Antibody mutations against a RelE/StbE family toxin

The target is a type II toxin-antitoxin mRNA interferase toxin (RelE/StbE family) from the Patescibacteria group.

Target sequence: MKIAKSPSFKDSFEKRGNEKLKSALERRLKLFVDDPFHKWLHNHPLKGEYAGHRSINITGDYRAIYIPDGSGCAIFIEFGTHDQLYGK

Starting antibody Fv, numbered sequentially along each chain: VH: EVQLVESGGGLVQPGGSLRLSCAASGFTLDDYSMHWVRQAPGKGLEWVASINPYYDLDSYADSVKGRFTISADTSKNTAYLQMNSLRAEDTAVYYCARFNLVIVRGGGRRPLLALDYWGQGTLVTVSS VL: DIQMTQSPSSLSASVGDRVTITCRASQSIDNYLAWYQQKPGKAPKLLIYSASSLQSGVPSRFSGSRSGTDFTLTISSLQPEDFATYYCQQLSLGPWTFGQGTKVEIK

Predicted complex (target, then binder):
């Protein structure tokens, strides 16, 4: 599995992240690269405005939203807590 | 008008090489991922390789890994498939296709998640 | 890898018939499924994306549906131009795979 981070993902992480979250994100993205459907990721499809996107759990209430882009590739779009992503 | 035109197919001996081209018009190649899909005579469709030029992401089917290389020249709006160490089982019509997903900075789009435009195909025959 | 089992492999039908083609995924692919039409000597043409969404310019007699890992393409009233081979494709995270195709022939 190969991954990329969009500008919107990087911006959301700059606004919402910290050093502990950076370490957690790196560990979870490495797990995603090795086994994207590992049970700890809770990898699942999204509905509504994120239809076609998927979510993985990072730590606590933090999620990373991504889209599949070709076979074996994923583009991460947004980072945040459940409320920051869906609580509008 | 979106168009994709493949070229570079032909007859080649086993172990030989060919380079396929996919010239795109009506859209900017850098905004999409491009795919090669092949169809052996009388057979079904097989996905071969993809490239996303913006993110520098590529991927390959196991059957072609290490032998084929996908690339893009965004200044020419053209994708390429370099095929080395060709085998008889690589004989097929090779199509290039566009994956309908545009990644917009600062927000997501609802992706179609499909190959929405295909070229006419170019025939590659690998025979002694 | 995700296997797509398409059925039937072929069928014969008359103009005006309702035609149903099925693909079954070997595991969950959510709505990441497309349907294509291919005529002899031509490239595939997209009909349905996201399991049930109709591509622009495709006649409304084509429709797609999903029940779990079973996906269905329906042609409500077959037309002469619909005699072709139809493929499903899964577009999930793993290697993309196509069904083996369903050839629709005139009776």
């Amino acid at each position: 599995m190969k991954i990329a981070k969009s500008p919107s993902f990087k911006d959301s992480f700059e606004k919402r992240g910290n050093e502990k979250l950076k370490s957690a994100l790196e560990r979870r993205l490495k797990l995603f690269v090795d086994d994207p459907f590992h049970k700890w990721l809770h990898n699942h499809p999204l509905k509504g405005e994120y239809a076609g996107h998927r979510s993985i759990n990072i730590t606590g209430d933090y999620r990373a939203i991504y889209i599949p882009d070709g076979s074996g590739c994923a583009i991460f779009i947004e980072f945040g807590t459940h409320d920051q992503l869906y609580g509008k | 008008e979106v168009q994709l035109v493949e070229s570079g197919g032909g007859l080649v001996q086993p172990g030989g090489s060919l380079r396929l081209s996919c010239a795109a018009s009506g859209f900017t190649l850098d905004d999409y991922s491009m795919h090669w899909v092949r169809q052996a005579p009388g057979k079904g469709l097989e996905w071969v390789a993809s490239i996303n030029p913006y993110y520098d992401l590529d991927s390959y089917a196991d059957s072609v890994k290490g032998r084929f290389t996908i690339s893009a020249d965004t200044s020419k709006n053209t994708a390429y498939l370099q095929m080395n160490s060709l085998r008889a089982e690589d004989t097929a019509v090779y199509y290039c296709a566009r994956f309908n997903l545009v990644i917009v900075r600062g927000g997501g789009r609802r992706p179609l998640l499909a190959l929405d435009y295909w070229g006419q195909g170019t025939l590659v025959t690998v025979s002694s | 890898d995700i296997q797509m089992t398409q059925s039937p492999s072929s069928l014969s039908a008359s103009v005006g018939d309702r035609v149903t083609i099925t693909c079954r995924a070997s595991q969950s692919i959510d709505n990441y499924l497309a349907w294509y039409q291919q005529k002899p000597g031509k490239a595939p043409k997209l009909l349905i994306y996201s399991a049930s969404s109709l591509q622009s310019g495709v006649p409304s007699r084509f429709s797609g549906s999903r029940s779990g890992t079973d996906f269905t393409l329906t042609i409500s009233s077959l037309q002469p131009e619909d005699f072709a081979t139809y493929y499903c494709q899964q577009l999930s995270l793993g290697p993309w795979t196509f069904g083996q195709g369903t050839k629709v022939e005139i009776k």

All structures and binding changes here are predictions, not measurements.

Trial 1 makes heavy-chain p.Ser33Thr + p.Leu57Met + p.Arg110Trp. Ser33 (CDR-H1) hydrogen-bonds to target Asp69, Leu57 (CDR-H2) rests against target Ala4 and Cys73, and Arg110 (CDR-H3) grazes target Gly48. Predicted binding is much weaker, so the starting antibody remains the working design. No reliable pose emerges, and none of the three mutations can be singled out.

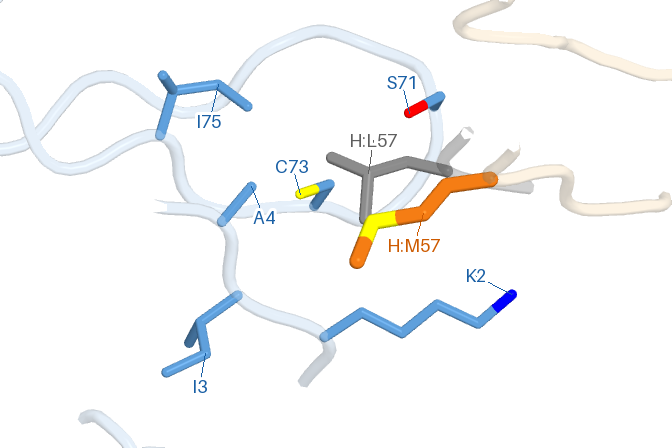
Heavy-chain p.Leu57Met, with the old side chain gray, the new one orange, and target residues including Ala4 and Cys73 blue. These views use one predicted model apiece and draw its polar contacts as dashes; the text follows the consensus of the predictions, so the two can differ.

Trial 2 makes light-chain p.Leu93Ser in CDR-L3, where leucine lies against target Met1, Phe37, Tyr66 and Pro68. The modelled interface deteriorates. Serine holds no lasting contact, and light-chain Gly94 and Trp96 lose their backbone hydrogen bonds to target Ser71. A small polar side chain probably cannot cover this hydrophobic patch.

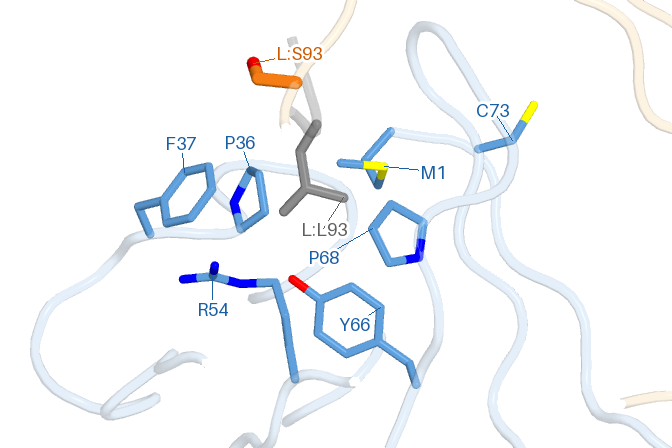
Light-chain p.Leu93Ser beside target Met1, Phe37, Tyr66 and Pro68.

Trial 3 is heavy-chain p.Phe99Ile, replacing a CDR-H3 residue that leans on target Asp69. By the model, the variant is far less likely to bind. It cannot be placed with confidence, so contacts offer no explanation, though branched isoleucine may fill the space of a flat ring poorly.

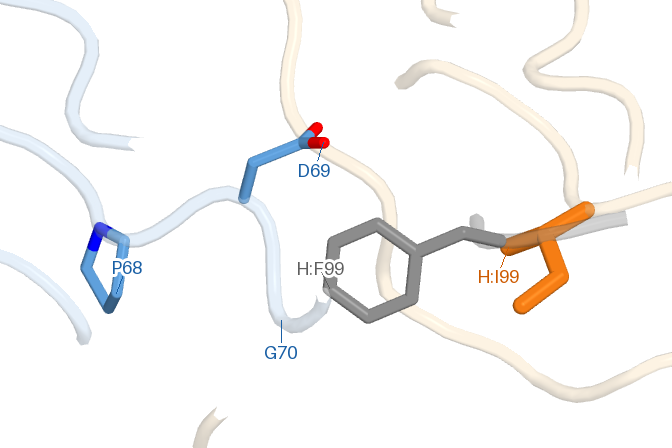
Heavy-chain p.Phe99Ile near target Pro68, Asp69 and Gly70.

Trial 4 combines heavy-chain p.Leu57Thr + p.Ile103Glu + p.Leu113Tyr. Leu57 meets target Ala4 and Cys73, while Ile103 and Leu113 in CDR-H3 touch target Ile75 and Gly52, respectively. The set is predicted to impair binding. In a shifted pose, Thr57 leaves target Ala4 and hydrogen-bonds to Ser71, Tyr113 bonds to the target Gly52 backbone, and Glu103 loses target Ile75. The new polar contacts may not repay the lost hydrophobic packing.

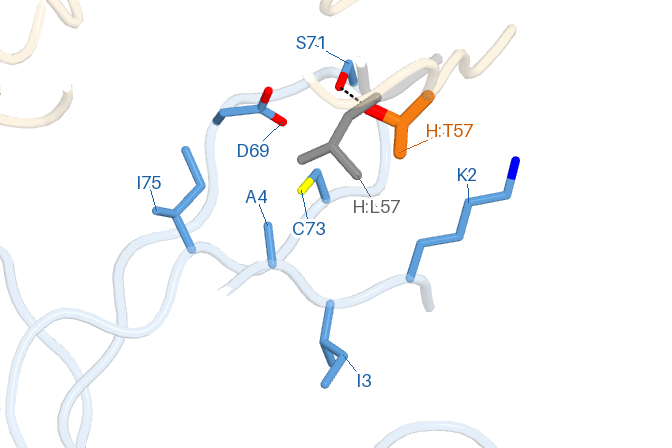
Heavy-chain p.Leu57Thr with target Lys2, Ala4, Ser71 and Cys73.

Trial 5 brings heavy-chain p.Tyr55Trp + p.Arg110Phe + light-chain p.Leu93Ile. Tyr55 (CDR-H2) covers target Ala4, Ser6 and Ile75, Arg110 skims target Gly48, and Leu93 occupies the patch around target Phe37. Predicted binding falls sharply. No dependable pose results; tryptophan may be too bulky here, but its effect is not isolated.

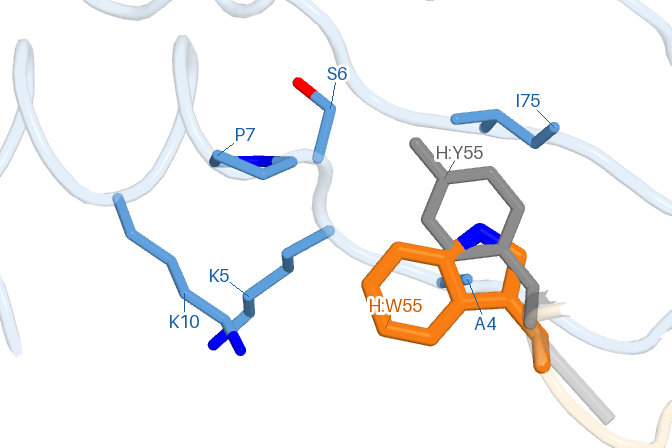
Heavy-chain p.Tyr55Trp, laid onto the earlier pose, near target Ala4, Ser6 and Ile75.

Trial 6 pairs heavy-chain p.Ser59His + light-chain p.Leu93Met. Ser59 (CDR-H2) hydrogen-bonds to the target Ser71 backbone, and Leu93 sits in that same hydrophobic patch. Predicted binding is weaker. His59 bonds to the target Gly72 backbone instead and reaches Lys2 and Cys73, while Met93 retains only target Phe37. CDR-H3 also loses some packing on target Asp69 and Ile75, and these losses plausibly outweigh the gains.

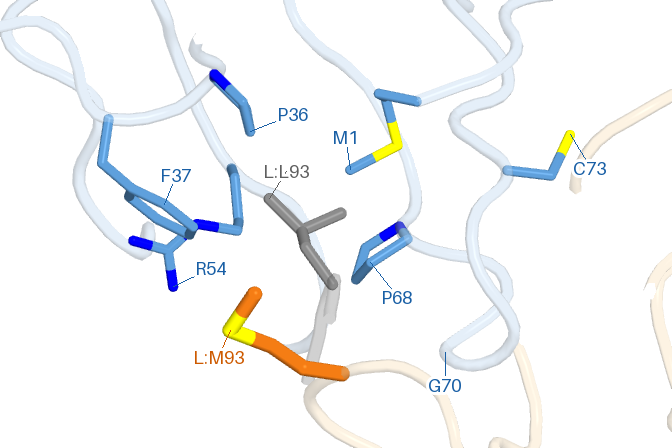
Light-chain p.Leu93Met beside target Met1, Phe37 and Pro68.

Trial 7 makes heavy-chain p.Leu57Gln alone, at the contact with target Ala4 and Cys73. It is predicted to impair binding severely. The model finds no trustworthy pose; a polar amide probably suits these small nonpolar partners badly.

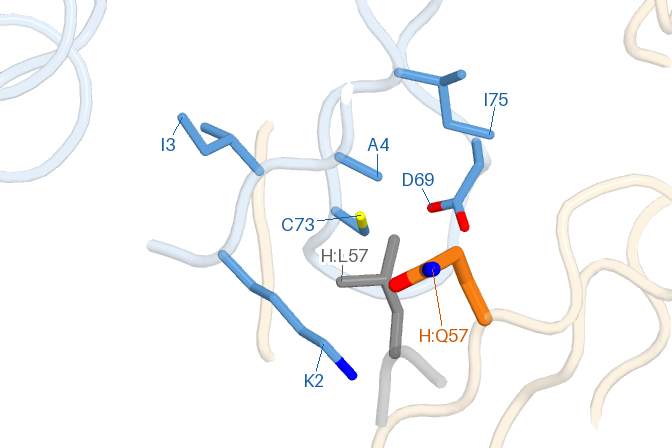
Heavy-chain p.Leu57Gln near target Ala4, Cys73 and Ile75.

Trial 8 makes light-chain p.Ser92Leu, at a CDR-L3 position without lasting target contact. The modelled interface improves, and this becomes the working design. Leu92 settles against target Phe37 and Arg54, although neighbouring Leu93 releases target Met1 and Pro68. Leucine likely helps by covering the aromatic ring and the hydrocarbon stem of the arginine, beyond serine's reach.

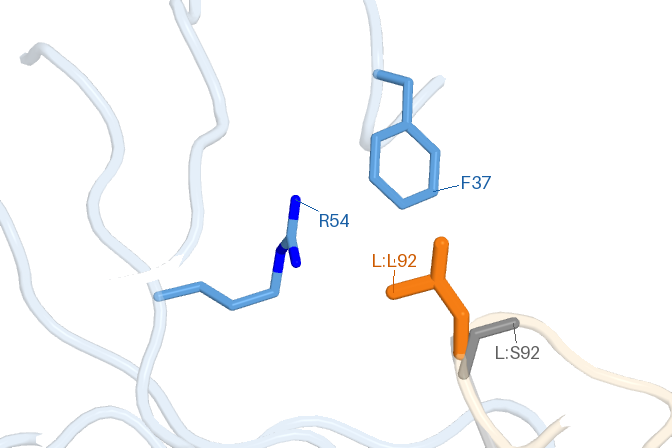
Light-chain p.Ser92Leu with target Phe37 and Arg54.

Trial 9 joins heavy-chain p.Ser33Tyr + light-chain p.Asp30Glu. Ser33 bonds to target Asp69, while Asp30 (CDR-L1) touches target Pro45 and forms a salt bridge with Arg54. The model rates binding far less likely and gives no convincing pose. Tyrosine could crowd its site, or the longer glutamate could misplace the charge.

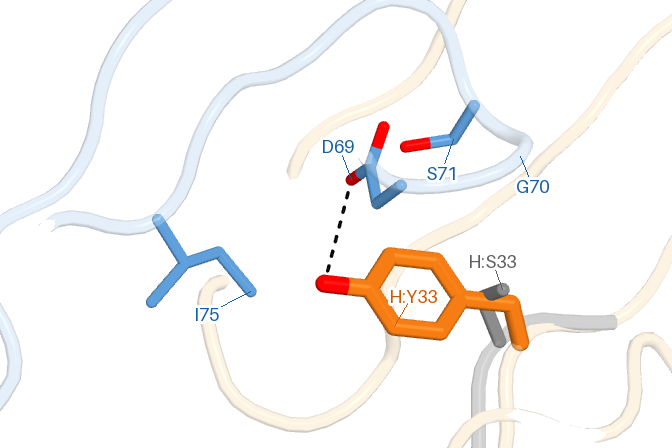
Heavy-chain p.Ser33Tyr near target Asp69, Gly70 and Ser71.

Trial 10 is heavy-chain p.Pro111Gln + light-chain p.Tyr32Leu. Pro111 (CDR-H3) touches target Ile67; Tyr32 (CDR-L1) hydrogen-bonds to the target Gly52 backbone and lies against Arg54 and Pro68. Predicted binding weakens. Gln111 contacts target His53 instead, and Leu32 only brushes the tyrosine's partners. Losing the ring and hydroxyl is a plausible cause, as is losing proline's rigidity.

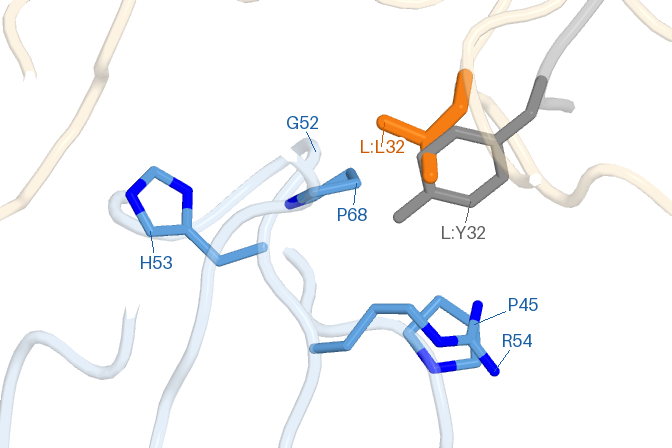
Light-chain p.Tyr32Leu beside target Gly52, Arg54 and Pro68.

Trial 11 makes heavy-chain p.Arg110Leu + light-chain p.Asp30Met. Arg110 now grazes target Ala51, and Asp30 pairs with target Arg54. Predicted binding is much weaker, with no reliable placement. Methionine cannot form the salt bridge, which may contribute, but the heavy-chain charge disappears too.

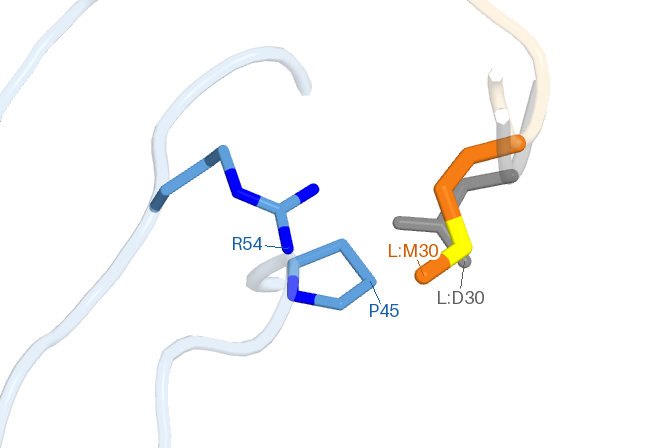
Light-chain p.Asp30Met with target Pro45 and Arg54.

Trial 12 combines heavy-chain p.Tyr55Leu + light-chain p.Leu92Val. Tyr55 spans target Ala4, Ser6 and Ile75, and Leu92 meets target Phe37 and Arg54. The pair is predicted to impair binding greatly. The pose is uncertain, but both side chains shrink and may fall short of their partners.

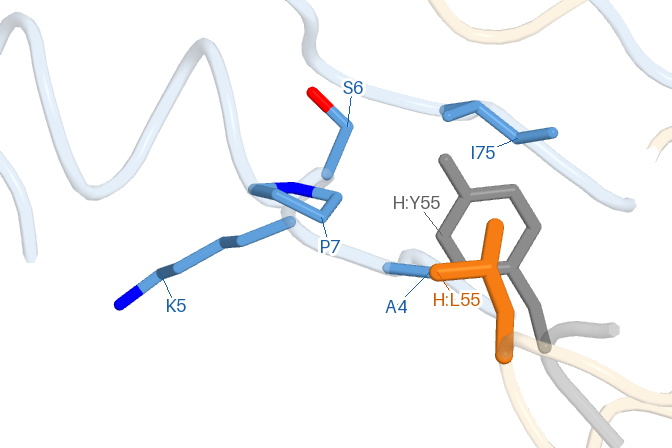
Heavy-chain p.Tyr55Leu near target Ala4, Ser6 and Ile75.

Trial 13 makes heavy-chain p.Pro53Ala + p.Asp58Thr + light-chain p.Leu92Ser. In CDR-H2, Pro53 has no stable target contact, while Asp58 holds target Lys2 by a salt bridge and a backbone hydrogen bond. Leu92 covers target Phe37 and Arg54. The modelled interface deteriorates markedly. Thr58 keeps only the backbone bond, and neither Ala53 nor Ser92 engages the target. Undoing trial 8 probably explains part of the loss, and the missing salt bridge may add to it.

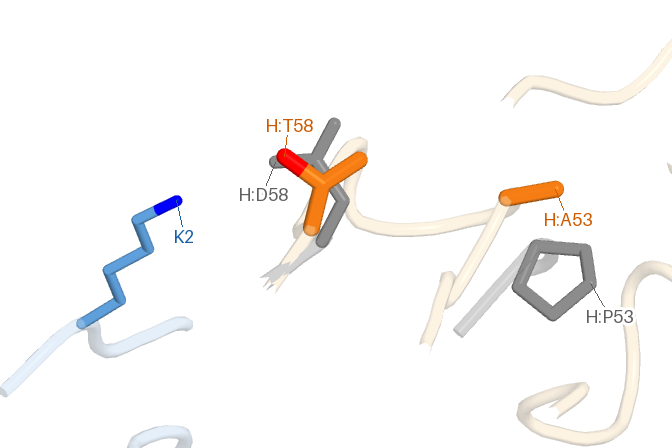
Heavy-chain p.Pro53Ala + p.Asp58Thr with target Lys2.

Trial 14 makes heavy-chain p.Val102Leu + p.Ile103Val + light-chain p.Leu91Ser. None of these CDR-H3 and CDR-L3 residues consistently touches the target in the working design. Predicted binding is stronger, and all three mutations are carried forward. Val103 rests on target Ile75, Ser91 brushes target Pro68, and Leu102 stays unengaged. The loops may seat better, though no single mutation can take the credit.

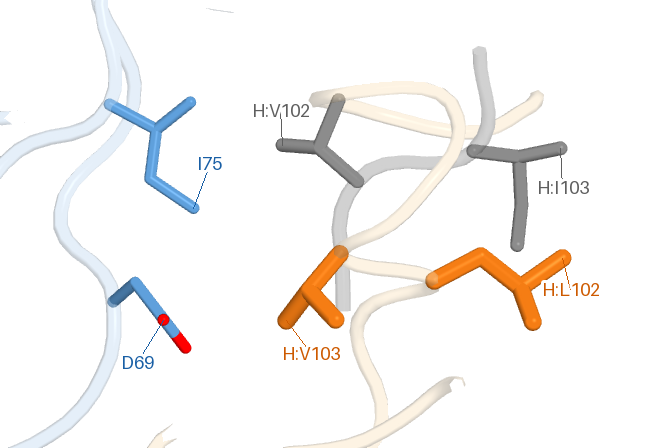
Heavy-chain p.Val102Leu + p.Ile103Val near target Asp69 and Ile75, with the old binder laid onto the new pose.

Trial 15 pairs heavy-chain p.Arg105Gly + light-chain p.Trp96Leu. Arg105 (CDR-H3) currently lacks a steady partner; Trp96 (CDR-L3) covers target Gly70 and Ser71, with a backbone hydrogen bond to the latter. The pair is predicted to improve binding and enters the working design. Leu96 keeps only target Gly70. On the heavy chain, Ser50 now bonds to target Ser71, Phe99 reaches target Gly70 and Val104 meets target Pro7, although Ser33 loses its bond to target Asp69. Smaller residues may let their neighbours resettle.

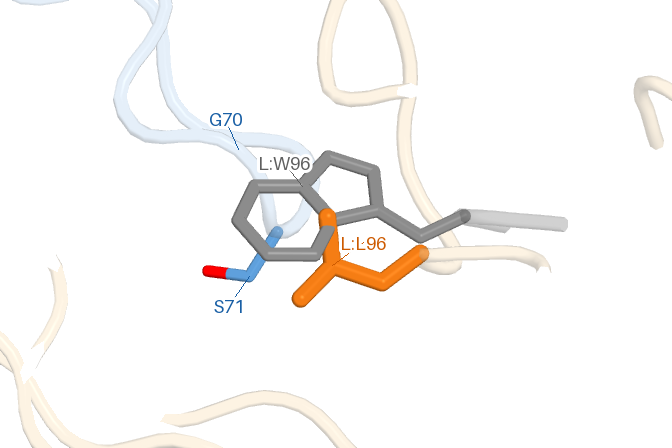
Light-chain p.Trp96Leu beside target Gly70 and Ser71.

Trial 16 brings heavy-chain p.Tyr54Val + p.Leu101Phe + light-chain p.Leu92Tyr. Tyr54 (CDR-H2) skims target Pro7, Leu101 (CDR-H3) contacts target Ile67 and Asp69, and Leu92 meets target Phe37 and Arg54. By the model, binding becomes much less likely. Phe101 trades target Ile67 for Ile75, Tyr92 loses target Arg54, and heavy-chain Val103 and Val104 lose their packing. The added rings may displace well-fitted neighbours.

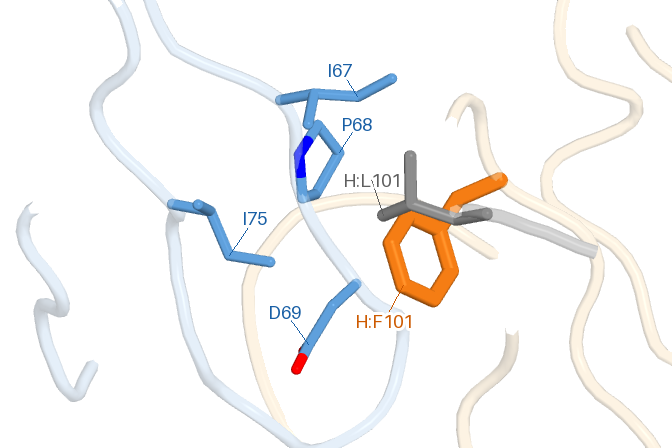
Heavy-chain p.Leu101Phe near target Ile67, Asp69 and Ile75.

Trial 17 makes heavy-chain p.Asp58Glu + p.Arg110Lys + light-chain p.Asp30Gly. Asp58 has its backbone bond to target Lys2, Arg110 now hydrogen-bonds to the target Gly48 backbone and touches Ala51, and Asp30 engages target Pro45 and Arg54. Predicted binding is weaker. Glu58 preserves its bond, but Lys110 retains only target Ala51 and Gly30 loses both partners. The missing salt bridge and hydrogen bond are likely contributors.

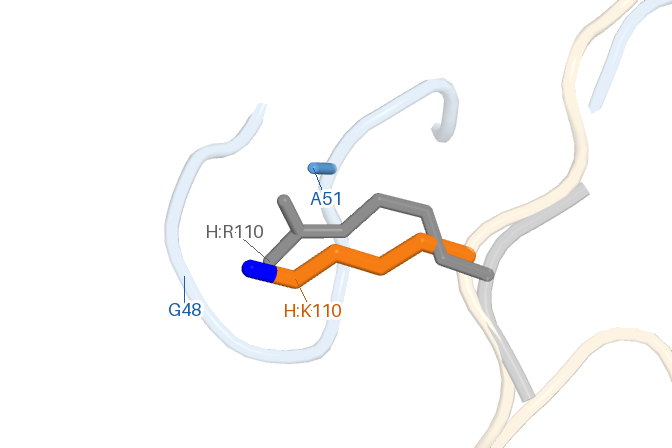
Heavy-chain p.Arg110Lys with target Gly48 and Ala51.

The best design comes from trial 15 and carries heavy-chain p.Val102Leu + p.Ile103Val + p.Arg105Gly + light-chain p.Leu91Ser + p.Ser92Leu + p.Trp96Leu. Its predicted binding is much stronger than the starting antibody's, and its interface is modelled with confidence.

Final sequence: VH: EVQLVESGGGLVQPGGSLRLSCAASGFTLDDYSMHWVRQAPGKGLEWVASINPYYDLDSYADSVKGRFTISADTSKNTAYLQMNSLRAEDTAVYYCARFNLLVVGGGGRRPLLALDYWGQGTLVTVSS VL: DIQMTQSPSSLSASVGDRVTITCRASQSIDNYLAWYQQKPGKAPKLLIYSASSLQSGVPSRFSGSRSGTDFTLTISSLQPEDFATYYCQQSLLGPLTFGQGTKVEIK

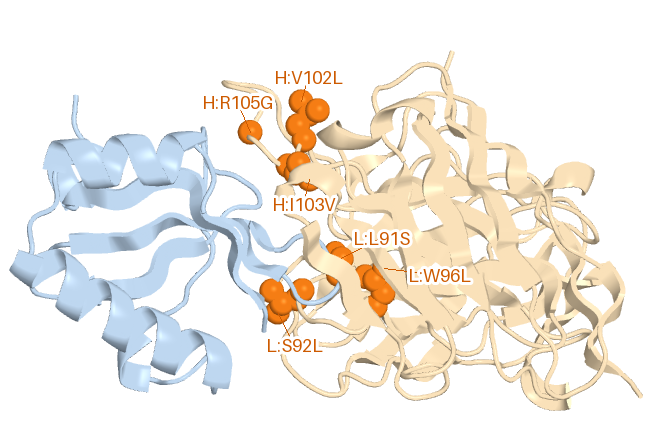
The final complex, with the target pale blue, the binder pale orange and mutated side chains as orange spheres.

Against this target, the predictions favor moderately sized hydrophobic side chains: light-chain Leu92 and Leu93 on target Phe37, and heavy-chain Leu57, Leu101 and Val103 on target Cys73, Ile67 and Ile75, respectively. They favor keeping aromatic rings at heavy-chain Tyr55, over target Ala4 and Ile75, and at light-chain Tyr32, beside target Gly52. The target loop from Asp69 to Ser71 is held by heavy-chain Phe99 and light-chain Leu96, with hydrogen bonds from heavy-chain Ser50 and Ser59. Charge appears useful where it has a partner, as with light-chain Asp30 at target Arg54 and heavy-chain Arg110 at the target Gly48 backbone.

The predictions most directly disfavor polar replacements for heavy-chain Leu57 or light-chain Leu93, and removing the ring of heavy-chain Phe99. They also argue against adding rings at heavy-chain 33 and 101 or light-chain 92, and against replacing light-chain Asp30, though that evidence comes only from combined mutations.